Designing a nanobody against a bacterial YbaB/EbfC protein

How do you grip a surface made largely of hydrocarbon and sulfur? This site on a bacterial YbaB/EbfC family DNA-binding protein combines helices and loops bearing methionine, branched aliphatic side chains and phenylalanine, with polar groups scattered among them. A binder has to cover the greasy parts without crowding them or burying an unpartnered polar group.

Target sequence: MFDKLKKLKQLKQIRDSVGGEKVEVLDQGVKVIINGQMQIQEIKLNSELSTEDQERILKDLINRAMSQIQMKIASKVSGMTGFGM

Starting nanobody: QVQLQQSGGGLVQAGGSLRLSCAASGRTFIIILTGWFRQAPGKEREFVGGIVSVDGRTTYADSVRGRFTISRDDAKATVYLQMNSLKPEDTAVYYCATVVHASRGGQNVPGLIWGQGTQVTVSS

Folding the sequences together gives this model.
Amino acid sequence: MFDKLKKLKQLKQIRDSVGGEKVEVLDQGVKVIINGQMQIQEIKLNSELSTEDQERILKDLINRAMSQIQMKIASKVSGMTGFGM
Amino acid sequence: QVQLQQSGGGLVQAGGSLRLSCAASGRTFIIILTGWFRQAPGKEREFVGGIVSVDGRTTYADSVRGRFTISRDDAKATVYLQMNSLKPEDTAVYYCATVVHASRGGQNVPGLIWGQGTQVTVSS
Repeated sequence: MFDKLKKLKQLKQIRDSVGGEKVEVLDQGVKVIINGQMQIQEIKLNSELSTEDQERILKDLINRAMSQIQMKIASKVSGMTGFGM
Repeated sequence: QVQLQQSGGGLVQAGGSLRLSCAASGRTFIIILTGWFRQAPGKEREFVGGIVSVDGRTTYADSVRGRFTISRDDAKATVYLQMNSLKPEDTAVYYCATVVHASRGGQNVPGLIWGQGTQVTVSS
């Protein structure tokens, strides 16, 4: 049973619940942190690596962080909306 | 901004099959998960099955496991519910629902979008 008020309340609960989530991925001193709004919060580089290596690692870390935060959001929202996980 | 278009319902005899579709459209969004729910007259809406977009993992309610299959076509942003070995007890209005992350005013926030519902009627 979903009505307009219930939908608005549920949207707010989802937003509040996932807003504090974050994921950290790290490889060879390169770090990426992404939050529940899918915004990158932090990138840390390792100046001892070549530019080519840093770019490769960073691309991998960003893709991994995007996947991991999506899985966290899916898990959290599934519990709130009655979706089976 | 994001809309779900459902199709594929109807009347079918017990033992038959139907395939439901749920197509997402609209402005920039990331689909997180899609689920199917159903509601029979006088009963509460119940979960049928779902799919996680990032890895394709599916989950099904016990009442439909082995008979229903969820699949997807990422190019069309469409999720399907293949319903086999249908029983009169499967008669219900079927809804898809999608959790999306949509850009809005410079913010990406999760939202829950419901399709319009599709009647499935299984006669004995």

All structures and binding effects here are computed, and only experiments could confirm them. Residues are numbered sequentially along each chain, not by an antibody scheme. Each variant makes substitutions in the best nanobody so far, the incumbent, and is compared with it.

1. L33K/L112M is a poorer predicted binder. In the starting design, CDR1 Leu33 rests against target Ala74 and Phe83, and CDR3 Leu112 also meets Phe83. The variant has no reliable pose. Putting a charged lysine into this nonpolar patch is a plausible cause, though methionine may contribute.

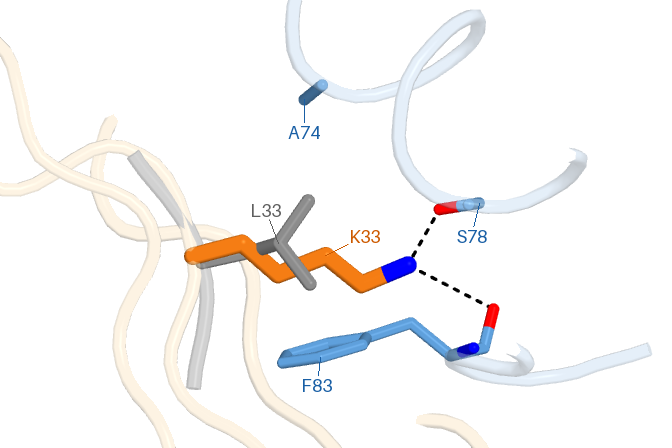
L33K near target Ala74, Ser78 and Phe83, with the old side chain gray, the new one orange and target residues blue. Only one of the repeated predictions is pictured each time, with dashes for its possible hydrogen bonds; the discussion ignores those that don't recur across predictions.

2. I32V/T34S leaves predicted binding about the same, so the incumbent stays. The shorter Val32 keeps target Ile73 and Ala74 but loses Gln70, while Ser34, like threonine, only grazes Phe83. New contacts from binder Val99 to target Phe83 and binder His101 to target Ile73 may offset the loss.

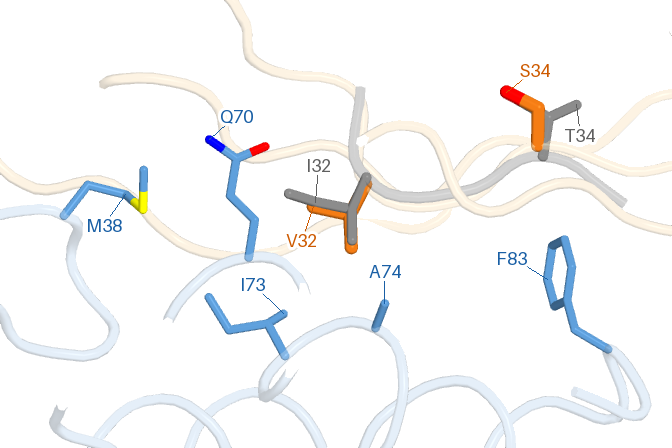
I32V/T34S with target Gln70, Ile73, Ala74 and Phe83.

3. With R57Q/A97Y, the modelled interaction gets weaker. Binder Arg57 only brushes target Met85, and Ala97 only brushes Phe83, yet the variant cannot be placed with confidence. Tyrosine may be too large for the alanine's space, but such faint contacts explain little.

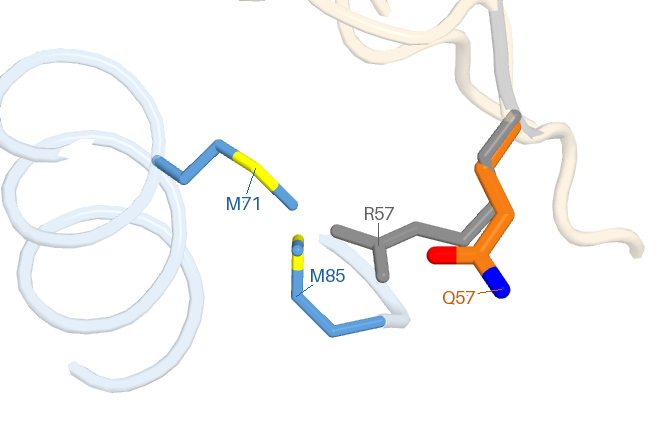
R57Q, laid onto the earlier design's pose, with target Met71 and Met85.

4. The predicted effect of T34S/H101R is negative, and the pose becomes uncertain. His101 in CDR3 hydrogen-bonds to the backbone of target Gly36 and lies against Gln37 and Met38. Since T34S was tolerated in variant 2, suspicion falls on arginine, whose long, charged side chain may suit this spot poorly.

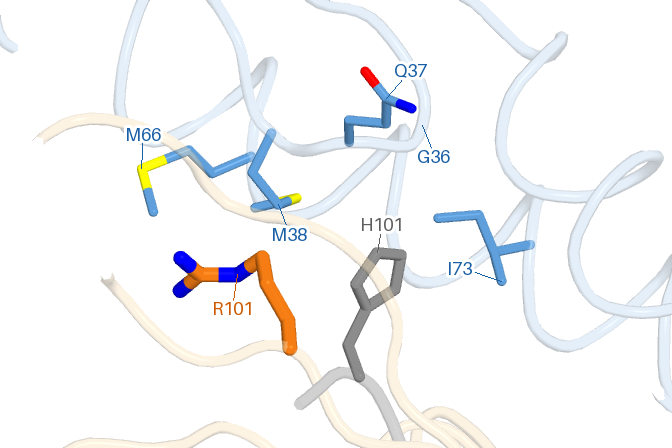
H101R with target Gly36, Gln37, Met38 and Ile73.

5. V52A/R57W is computed to be unfavorable. Val52 in CDR2 sits against target Ala74 and Met85, while Arg57 is peripheral. Alanine could leave a gap and tryptophan could crowd the edge, but no dependable pose emerges to show either.

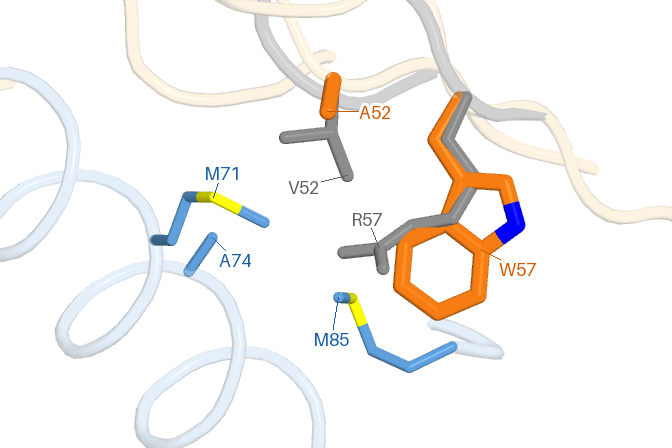
V52A/R57W, laid onto the earlier design's pose, with target Met71, Ala74 and Met85.

6. G35Y/V54A also weakens the modelled interaction, leaving no trustworthy pose. Binder Gly35 lies just within reach of target Phe83, and Val54 covers Ser67 and Met71. The pair adds a ring where there may be little room and trims a side chain that was making contact.

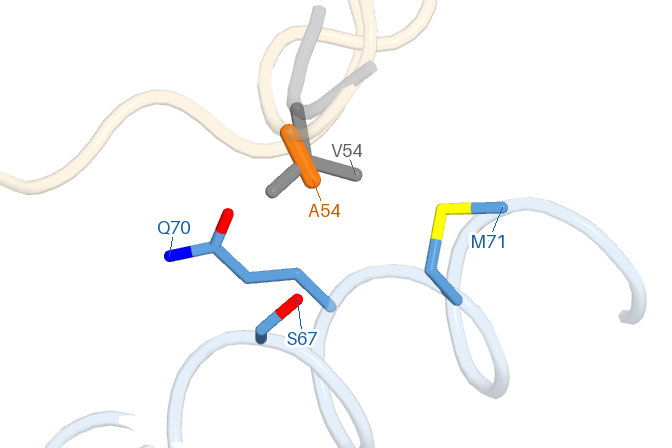
V54A with target Ser67, Gln70 and Met71.

7. For G35M/G111R, the predicted effect is negative, again without a clear pose. Binder Gly111 has no consistent target contact to lose. Both variants that enlarge Gly35 fare poorly, suggesting tight space beside target Phe83, although neither tests that substitution alone.

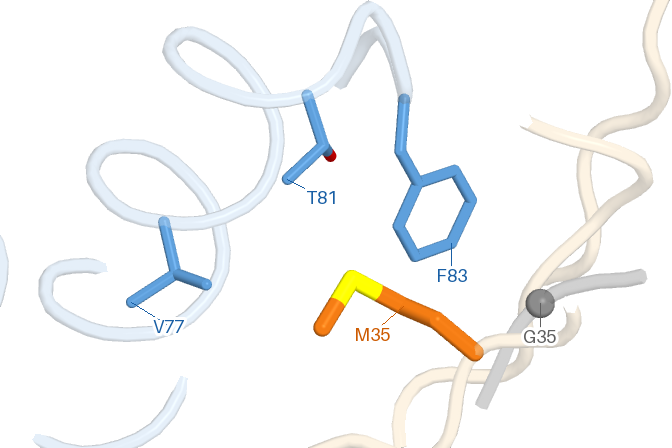
G35M with target Val77, Thr81 and Phe83.

8. H101F is a better predicted binder and becomes the incumbent. Phenylalanine gives up the hydrogen bond to target Gly36, keeps Gln37 and Met38, and reaches Ile73. A nonpolar ring seems to suit this methionine and isoleucine surface better than histidine or arginine. Elsewhere, binder Ile32 trades target Gln70 for Met38, Val99 gains Phe83, and Asn108 bonds to the Gln37 backbone, while binder Val109 and Pro110 lose target Arg15 and Val18, respectively.

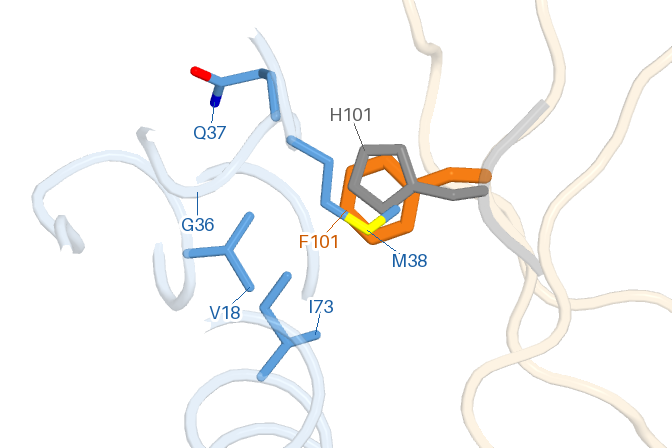
H101F with target Gly36, Gln37, Met38 and Ile73.

9. L33I/V99T makes the modelled interaction weaker. Ile33 retains the leucine's current target partners, Ala74, Val77, Ser78 and Phe83. Thr99 keeps target Val77 but loses Phe83. Swapping a valine methyl for a hydroxyl probably hurts in this greasy setting, though the altered branching at 33 could matter too.

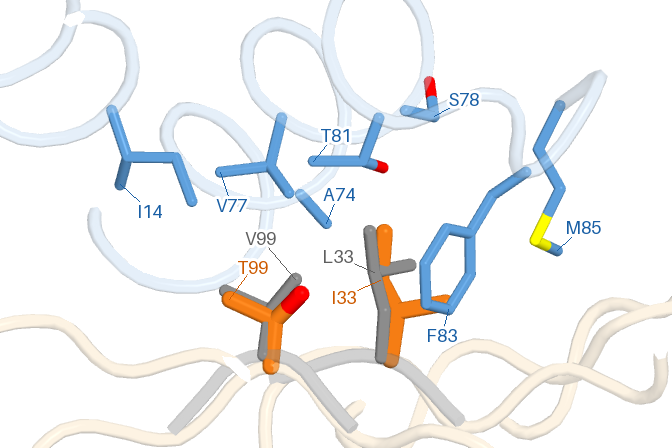
L33I/V99T with target Ala74, Val77, Ser78 and Phe83.

10. I30N/S53A is computed to be unfavorable. Binder Ile30 leans on target Met38, whereas polar Asn30 finds no lasting partner, and position 53 has none before or after. Binder Ile32 also loses Met38, and Asn108 loses its hydrogen bonds to the backbone of target Gln37 and Met38. Binder Pro110 regains target Val18, but the loosened hold on the Met38 loop seems to outweigh that.

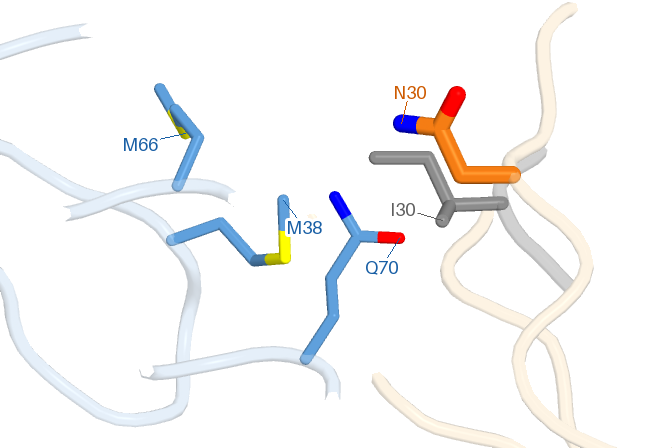
I30N with target Met38, Met66 and Gln70.

11. L33F/G106N is a far poorer predicted binder, with no credible pose. Leu33 nestles among target Ala74, Val77, Ser78 and Phe83, where a rigid ring may not fit. Binder Gly106 makes a backbone hydrogen bond to target Gln39, and asparagine could disturb the loop shape behind it.

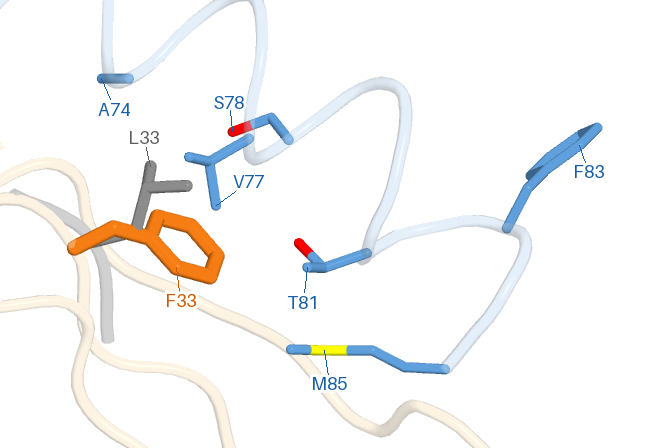
L33F with target Ala74, Val77, Ser78 and Phe83.

12. I30V/A102V has a positive predicted effect, and both substitutions are carried forward. Val30 preserves the nonpolar contact with target Met38 that asparagine lost. Neither alanine nor valine at 102 steadily touches the target, while binder Ile32 recovers target Gln70. These small shifts do not clearly explain the gain.

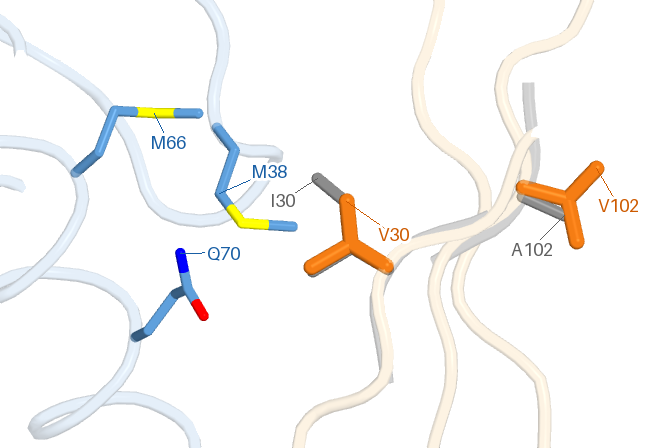
I30V/A102V with target Met38, Met66 and Gln70.

13. With L33F/I51F, the modelled interaction gets much weaker and the pose is unresolved. Leu33 contacts target Ala74, Ser78 and Phe83, whereas binder Ile51 only skims Met85. A second large drop involving Phe33 strengthens the inference that this space prefers leucine's shape, though each comes with another substitution.

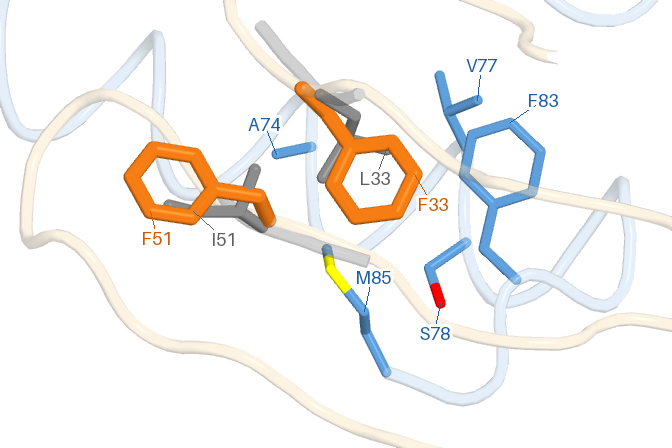
L33F/I51F with target Ala74, Ser78, Phe83 and Met85.

14. P110L/G111E is computed to be favorable and takes over as incumbent. Binder Pro110 lay against target Ile14 and Arg15. Leu110 instead meets Val18 and hydrogen-bonds to Arg15 through its backbone, which proline's missing amide hydrogen may have hindered. Glu111 forms a salt bridge with Arg15, where glycine only grazed target Leu11. Either could drive the gain, which survives binder Arg104 moving near the like-charged Arg15. Binder Val30 also picks up target Gln70, while Ile32 loses Met38 and Gln70, and Leu112 loses Gln10.

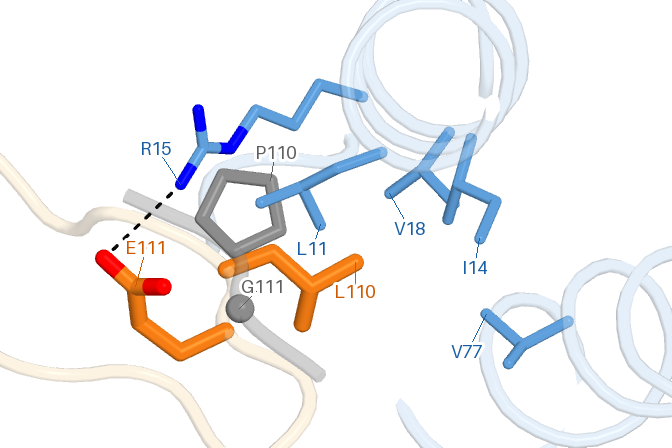
P110L/G111E with target Leu11, Ile14, Arg15 and Val18.

15. The predicted effect of V52Q/N108G is strongly negative. Gln52 hydrogen-bonds to target Ser78 but abandons valine's contacts with Ala74 and Met85. Gly108 still bonds to the target Gln37 backbone, now through its own backbone. Binder Leu33 also loses target Ala74, and Val54 loses Ser67 and Gln70. One new hydrogen bond appears to be poor compensation for so much lost packing.

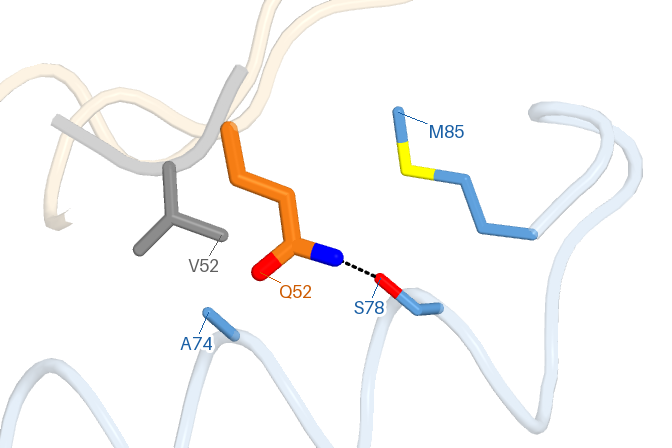
V52Q with target Ala74, Ser78 and Met85.

16. I31T/E111Y strengthens the modelled interaction, giving a new incumbent. Binder position 31 stays at the fringe of target Gln70. Tyr111 gives up the salt bridge and only lightly touches target Leu11 and Arg15, so that charge pair appears dispensable. Binder Ile32 regains target Gln70, Val54 loses Met71, and Arg104 moves away from Arg15. Reduced repulsion may help, but the contacts leave the cause uncertain.

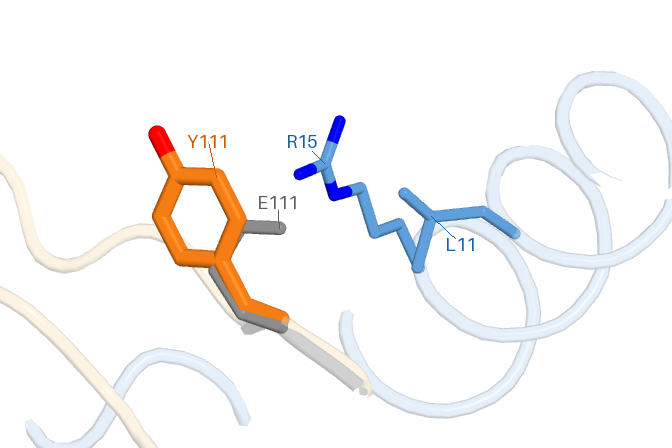
E111Y with target Leu11 and Arg15.

17. D55N is computed to be roughly neutral and is not kept. Aspartate and asparagine at this CDR2 position both make only glancing contact with target Met71, so the charge seems to matter little.

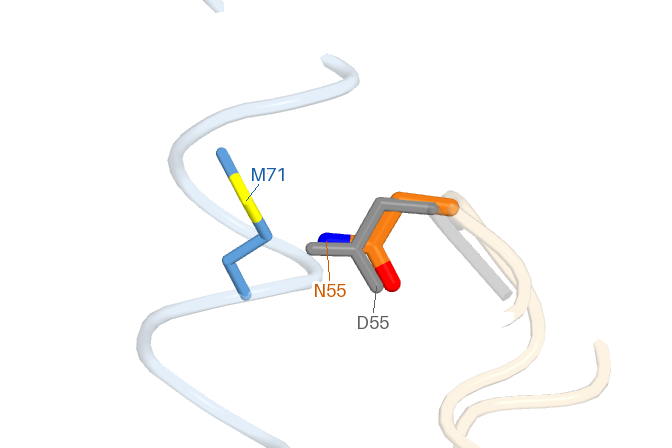
D55N with target Met71.

The best design overall is variant 16, a far better predicted binder than the start, with a confidently modelled interface. It carries I30V/I31T/H101F/A102V/P110L/G111Y.

Final nanobody: QVQLQQSGGGLVQAGGSLRLSCAASGRTFVTILTGWFRQAPGKEREFVGGIVSVDGRTTYADSVRGRFTISRDDAKATVYLQMNSLKPEDTAVYYCATVVFVSRGGQNVLYLIWGQGTQVTVSS

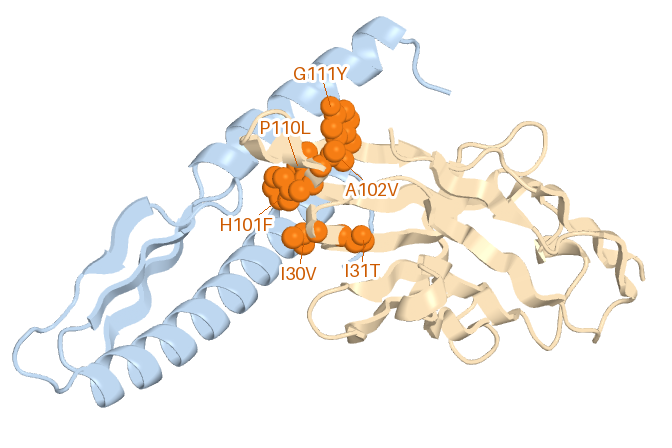
The final complex, with the target pale blue, the binder pale orange and side chains that differ from the start as orange spheres.

What does this target want? The predictions favor closely fitted nonpolar side chains over its helix and the loop around Phe83. Binder Ile32, Leu33, Val52, Val54 and Val99 cover the helix from target Ser67 to Val77. Binder Leu33, Phe37, Phe47, Val99 and Leu112 surround target Phe83, and Val52 and Thr59 meet Met85.

At target Met38, they favor a nonpolar ring at binder position 101, the only gain traced to a single substitution, alongside Phe29 and a branched aliphatic residue at 30. Hydrogen bonds involving backbone atoms secure the edges, linking binder Gly106 to target Gln39, Asn108 to Gln37 and Leu110 to Arg15, with the leucine also covering Val18.

The predictions discourage charge or an aromatic ring at binder position 33, arginine at 101, bulk at 35, and polar replacements at 30, 52 or 99, although these warnings all rest on paired substitutions. At this site, they generally favor preserving nonpolar fit over trading it for a side-chain hydrogen bond.